# Nanobody variants against a RusA family endodeoxyribonuclease

The target is a RusA family crossover junction endodeoxyribonuclease from Bacillales.

Target sequence: MHKLFIPIVPMGAVRTTQKQKFVDERAKRYFTYKQHIALLAKQHIKMPSANPILADITFYMPIPNSWSQKKKERYNGAIHKSKPDIDNLIKGLFDSLNKIAWKDDNQVYEVHSKKIYSFNPGIGVEIWESEEEY

Starting nanobody, numbered sequentially along the chain: QVQLQESGGGLVQAGGSLRLSCAASGYTDSIGVMAWYRQAPGKEREFVAAIFRGVGTYYADSVKGRFTISRDNAKNTVYLQMNSLKPEDTAVYYCAAIKYGSDTDPDYWGQGTQVTVSS

All structures here, and all judgments of whether a replacement helps, harms or preserves binding, come from computation rather than measurement.

## R to T at position 53

Replacing R with T at position 53, in CDR2, leaves predicted binding about the same. The arginine only grazes target T32, and so does the threonine, while nearby binder V55 picks up a contact with target Y33. The long, charged side chain seems to contribute little here. The starting sequence remains the working design.

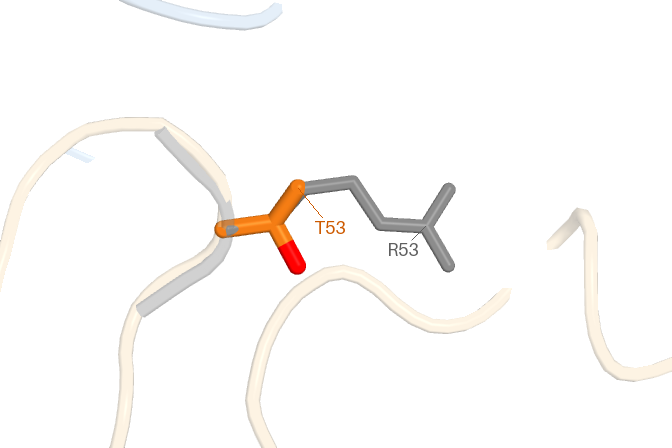
R to T at position 53, with the old side chain gray and the new one orange; target residues, blue in these close-ups, are too distant to appear here. In every panel, a dashed line is a polar contact in that particular model; the text goes by what most predictions agree on, which may be fewer bonds.

## Y to E at position 100

With Y to E at position 100, in CDR3, the mutant is predicted to bind far worse. The tyrosine lies against target F22 and K28, whereas the glutamate mutant cannot be placed reliably on the target. An acid might look like a good partner for K28, but the result suggests that this site needs a ring against the phenylalanine and the lysine's aliphatic stem. Y100 stays.

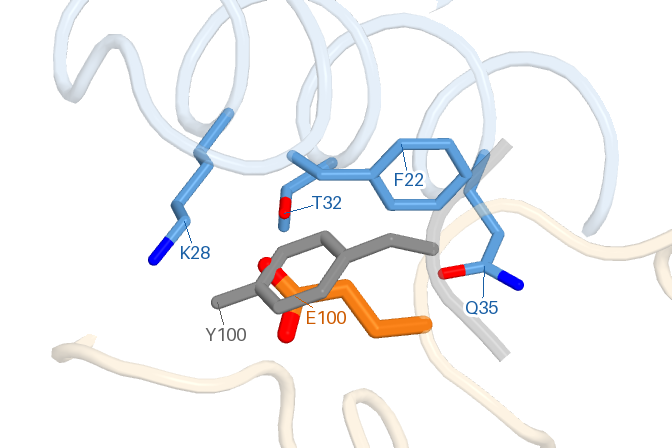
Y to E at position 100, shown with target F22, K28, T32 and Q35.

## T to P at position 57

The predicted effect of T to P at position 57, in CDR2, is positive. The threonine only brushes target H36 and the proline makes no consistent contact, so the benefit is probably indirect. Binder Y58 gains contacts with target H36 and L39, and binder I98 reaches target Q35. In exchange, binder V55 leaves target T32 and H36, and binder K99 loses its backbone hydrogen bond to Q35.

Proline restricts the backbone and may hold CDR2 in a shape that better presents its neighbor to the target helix. This mutant becomes the working design.

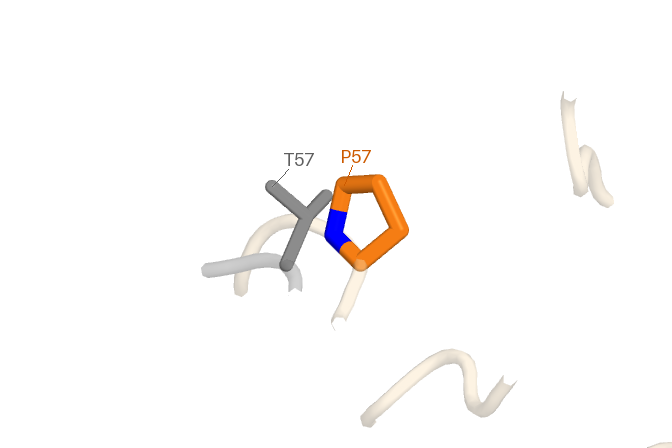
T to P at position 57, with no target residue near enough to be drawn.

## Y to W at position 100

Changing Y to W at position 100 gives a mutant that is inferior by the score. In the working design, the tyrosine touches target F22, K28 and F31. Tryptophan keeps K28 and F31 but loses F22. Being aromatic is apparently not enough, and the larger indole may be unable to sit against both phenylalanines at once. The tyrosine is retained.

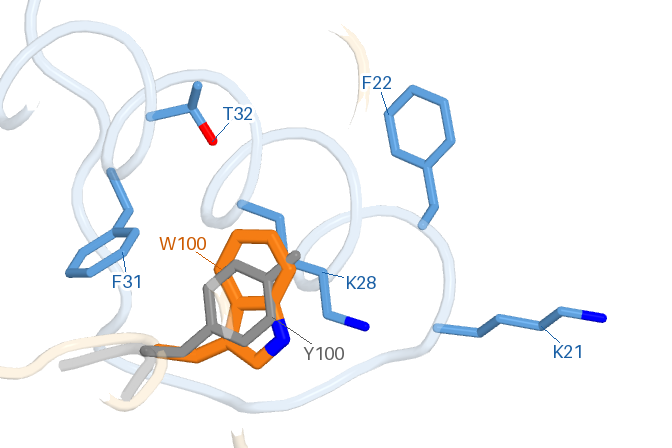
Y to W at position 100, beside target K21, F22, K28, F31 and T32.

## F to R at position 52

F to R at position 52, in CDR2, is expected to make a much weaker binder. The phenylalanine covers target T32, Q35, H36 and L39, which lie along one face of a helix. With arginine there is no trustworthy model of the complex, and so no new contacts to interpret. Burying a charge where a nonpolar ring fits is the likely cost, and the replacement is dropped.

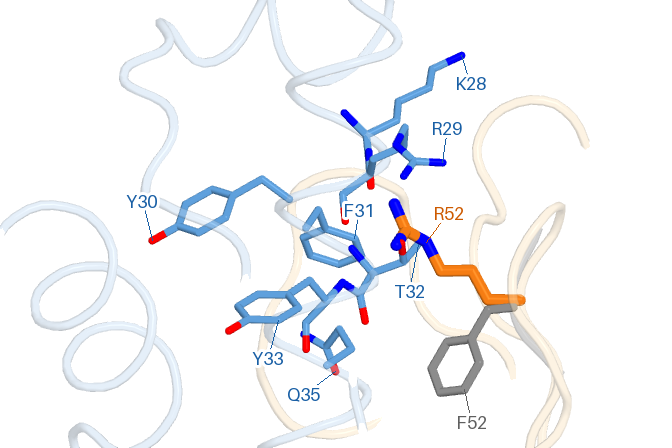
F to R at position 52, overlaid on the working design's pose, with target residues including K28, F31, T32 and Q35.

## F to N at position 52

The predicted effect of F to N at position 52 is also strongly negative. Without the ring across target T32, Q35, H36 and L39, the nanobody again finds no convincing placement. Asparagine is neutral, so charge alone cannot account for this position's sensitivity. Both replacements remove a broad hydrophobic surface, which is probably what the helix needs. The working design keeps F52.

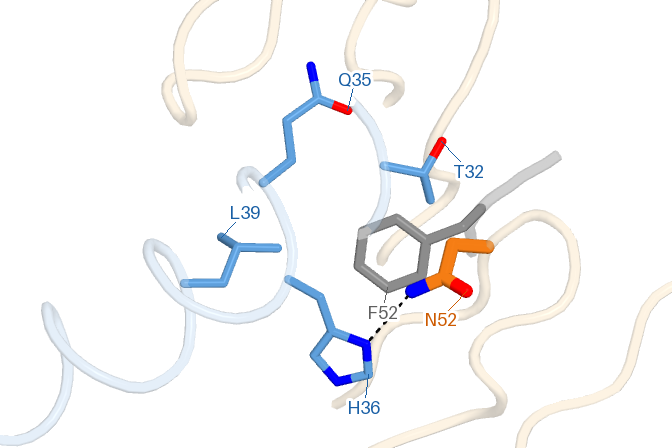
F to N at position 52, with target T32, Q35, H36 and L39.

## I to L at position 98

The mutant carrying I to L at position 98, in CDR3, is predicted to bind worse. Either isomer rests against target Q35, and the differences appear around it. Binder K99 and S102 gain hydrogen bonds to Q35, the former through backbone, and binder T104 gains packing against target K42. Meanwhile Q35 loses its contact with binder F52 and its backbone hydrogen bond with binder D103. These mixed changes do not clearly explain the result. I98 stays.

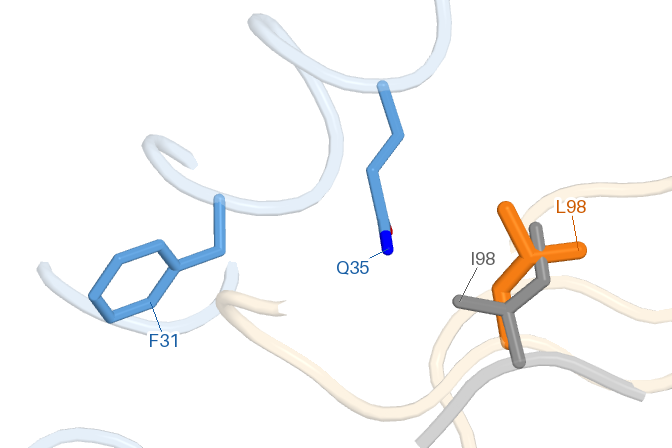
I to L at position 98, near target F31 and Q35.

## F to L at position 52

A weaker binder is expected from F to L at position 52, though the drop is smaller than with arginine or asparagine. Leucine still meets target T32 and Q35 but no longer reaches H36 or L39. Elsewhere, binder V33 and I98 gain target F31 and binder V55 regains T32, while binder T104 loses its hydrogen bond to target K42.

Hydrophobic character seems sufficient to preserve the binding mode, but spanning successive helical turns appears to take a ring. The phenylalanine is kept.

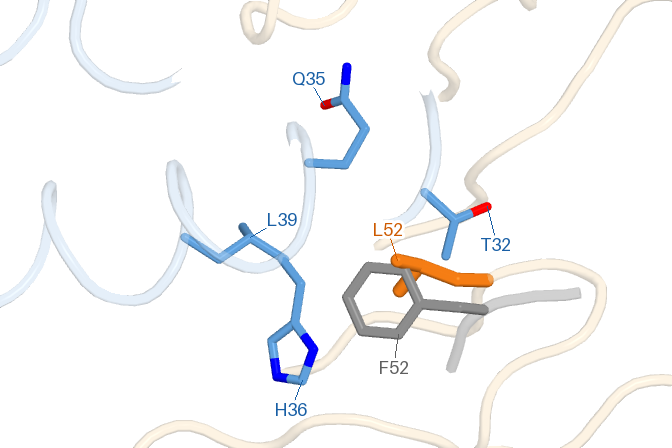
F to L at position 52, shown with target T32, Q35, H36 and L39.

## Y to L at position 58

Y to L at position 58, in CDR2, is superior by the score. Leucine touches the same target residues as tyrosine: H36, L39 and L40. Around it, binder R53 gains a backbone hydrogen bond to target T32, and binder V55 settles against target I8 and H36. Contacts lapse between binder F47 and target L39, binder I98 and target Q35, and binder Y100 and target F31.

A compact aliphatic side chain suits the target's leucines and may let CDR2 approach the helix more closely. L58 joins P57 in the working design.

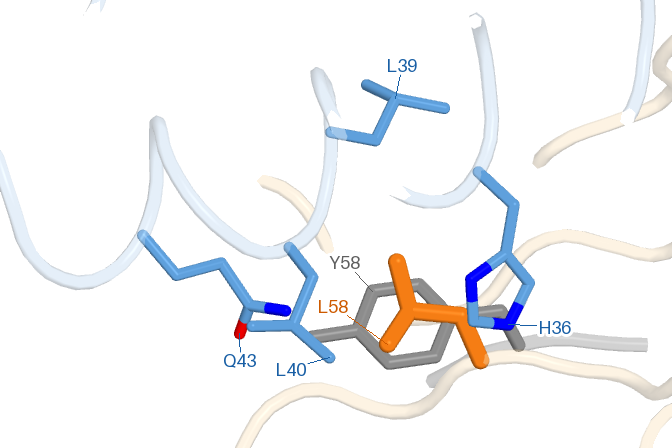
Y to L at position 58, among target H36, L39, L40 and Q43.

## F to Y at position 52

Replacing F with Y at position 52 has a negative predicted effect. Tyrosine covers target T32, Q35, H36 and L39 just as phenylalanine does, but CDR3 contacts shift. Binder Y100 trades target T32 for F31, binder K99 loses its backbone hydrogen bond to Q35, and binder T104 loses L39. The added hydroxyl may be awkward to bury, consistent with a site that prefers a wholly nonpolar ring. F52 remains.

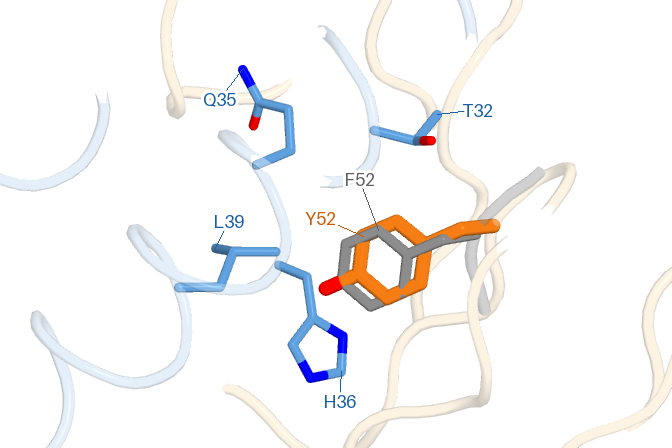
F to Y at position 52, beside target T32, Q35, H36 and L39.

## G to L at position 54

With G to L at position 54, in CDR2, the nanobody is predicted to bind worse. Glycine makes only glancing contact with target R29, whereas leucine lies against both K28 and R29. However, the backbone hydrogen bonds from binder R53 to target T32 and binder G56 to target H36 disappear, as does the contact of binder Y100 with T32. Glycine probably permits a turn whose hydrogen bonds are worth more than the added packing, and it stays.

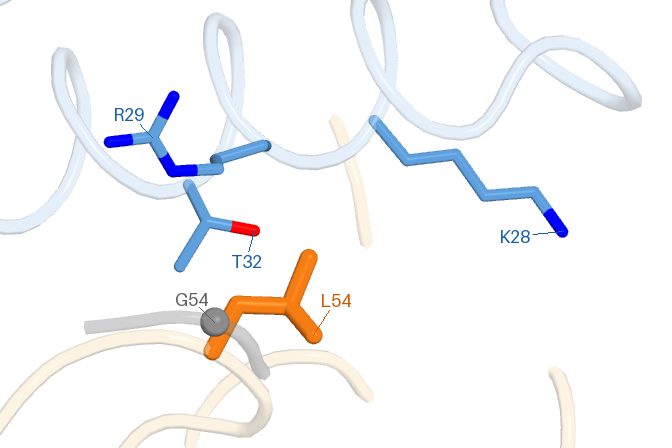
G to L at position 54, with target K28, R29 and T32.

## A to K at position 50

The mutant with A to K at position 50, in CDR2, is far inferior by the score. Alanine just reaches target L39, and with lysine the complex cannot be modelled reliably. A light contact need not mean spare room: a long, charged side chain would probably crowd this hydrophobic part of the helix. The working design is unchanged.

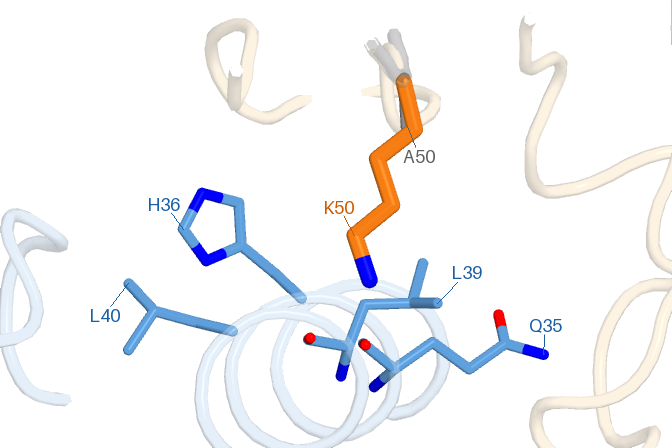
A to K at position 50, overlaid on the working design's pose, with target Q35, H36, L39 and L40.

## D to G at position 103

D to G at position 103, in CDR3, is expected to give a stronger binder. The aspartate only skims target Q35 in the working design, while glycine makes a backbone hydrogen bond to it, and binder S102 gives up its own. Binder P57 also gains a backbone hydrogen bond to target H36, and binder Y100 recovers target F31. Removing the side chain may free the loop to fit around Q35, though losing the charge could also help. G103 is carried forward.

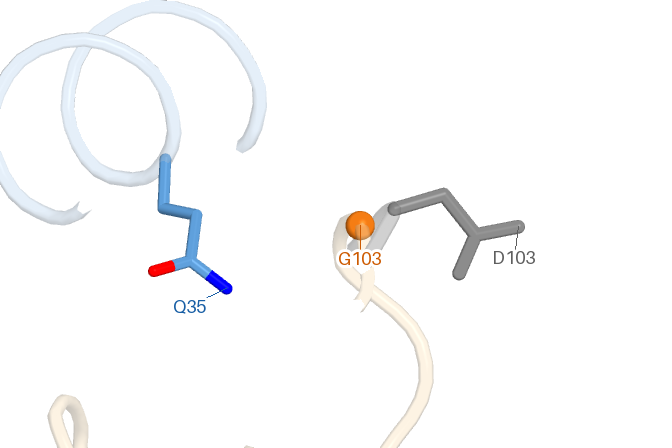
D to G at position 103, next to target Q35.

## G to T at position 103

The predicted effect of G to T at position 103 is negative. Threonine keeps the backbone hydrogen bond to target Q35, and binder G101 adds another, but binder P57 loses its bond to target H36 and binder T104 loses packing against target K42. The bond to Q35 therefore cannot be the whole advantage of glycine. Since both aspartate and neutral threonine rank lower, small size or backbone freedom is the likelier reason. G103 stays.

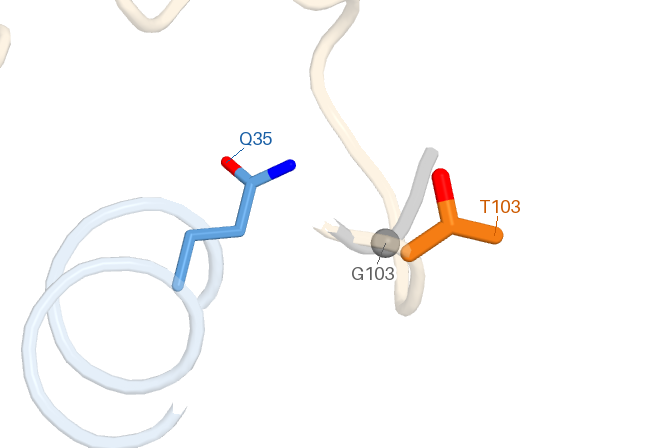
G to T at position 103, shown with target Q35.

## I to L at position 98, alongside L58 and G103

In this background, I to L at position 98 is predicted to be about neutral. Isoleucine now sits at the margin of target Q35 and L39, and leucine only grazes Q35. The same replacement scores worse when I98 rests more firmly on Q35, so its cost may depend on how engaged the position is. The working design keeps isoleucine.

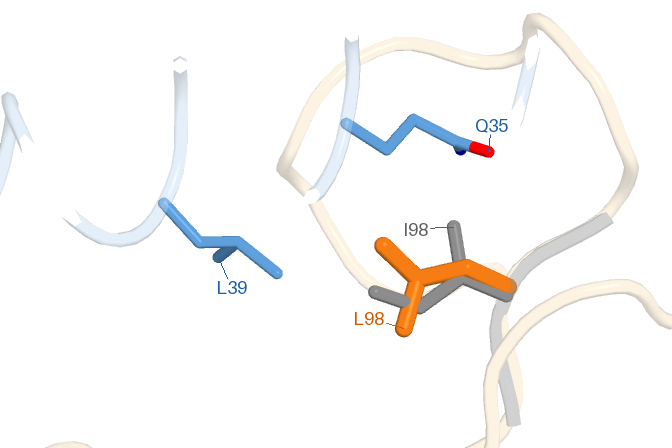
I to L at position 98, near target Q35 and L39.

## The design with P57, L58 and G103

The best design overall combines T to P at position 57, Y to L at position 58 and D to G at position 103. It is predicted to bind far better than the start, and its interface is modelled with confidence.

Final sequence: QVQLQESGGGLVQAGGSLRLSCAASGYTDSIGVMAWYRQAPGKEREFVAAIFRGVGPLYADSVKGRFTISRDNAKNTVYLQMNSLKPEDTAVYYCAAIKYGSGTDPDYWGQGTQVTVSS

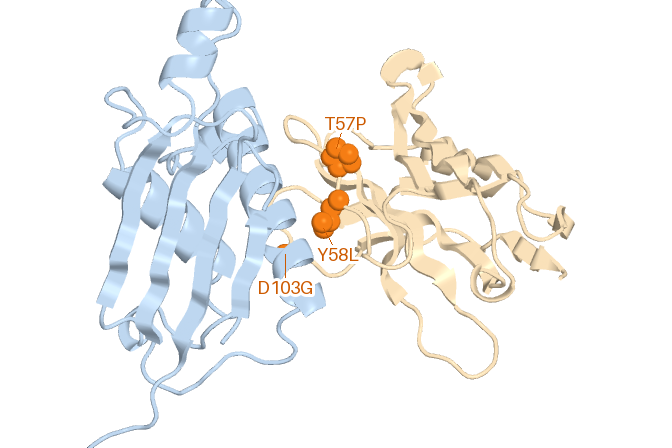
The whole final complex, with the target pale blue, the binder pale orange and the side chains that differ from the start as orange spheres.

## What this target wants from a binder

The predictions favor close, mostly nonpolar packing along the target's helical surface from K28 to Q43. Binder F52 is central, spanning target T32, Q35, H36 and L39, and it outranks the aliphatic, polar and charged alternatives tried. Binder Y100 covers target F22, K28, F31 and T32, where tyrosine is preferred to tryptophan and strongly preferred to glutamate. At binder position 58, leucine suits target H36, L39 and L40 better than tyrosine.

They also favor loops that bring their backbone to the helix. Binder R53, G56 and P57 make backbone hydrogen bonds to target T32 or H36, and binder K99 and G103 do so to Q35. Proline at 57 and glycine at 54 and 103 appear to support these shapes. Binder V33, F47, V55 and T104 add packing, and target K42 takes a hydrogen bond from T104 and a salt bridge from binder D105, although no replacement tests these positions.

Above all, the predictions argue against replacing the rings at 52 and 100 with polar, nonaromatic side chains, or putting a long, charged residue at 50. Extra bulk at the loop glycines 54 and 103 is also disfavored, even when it brings new contacts.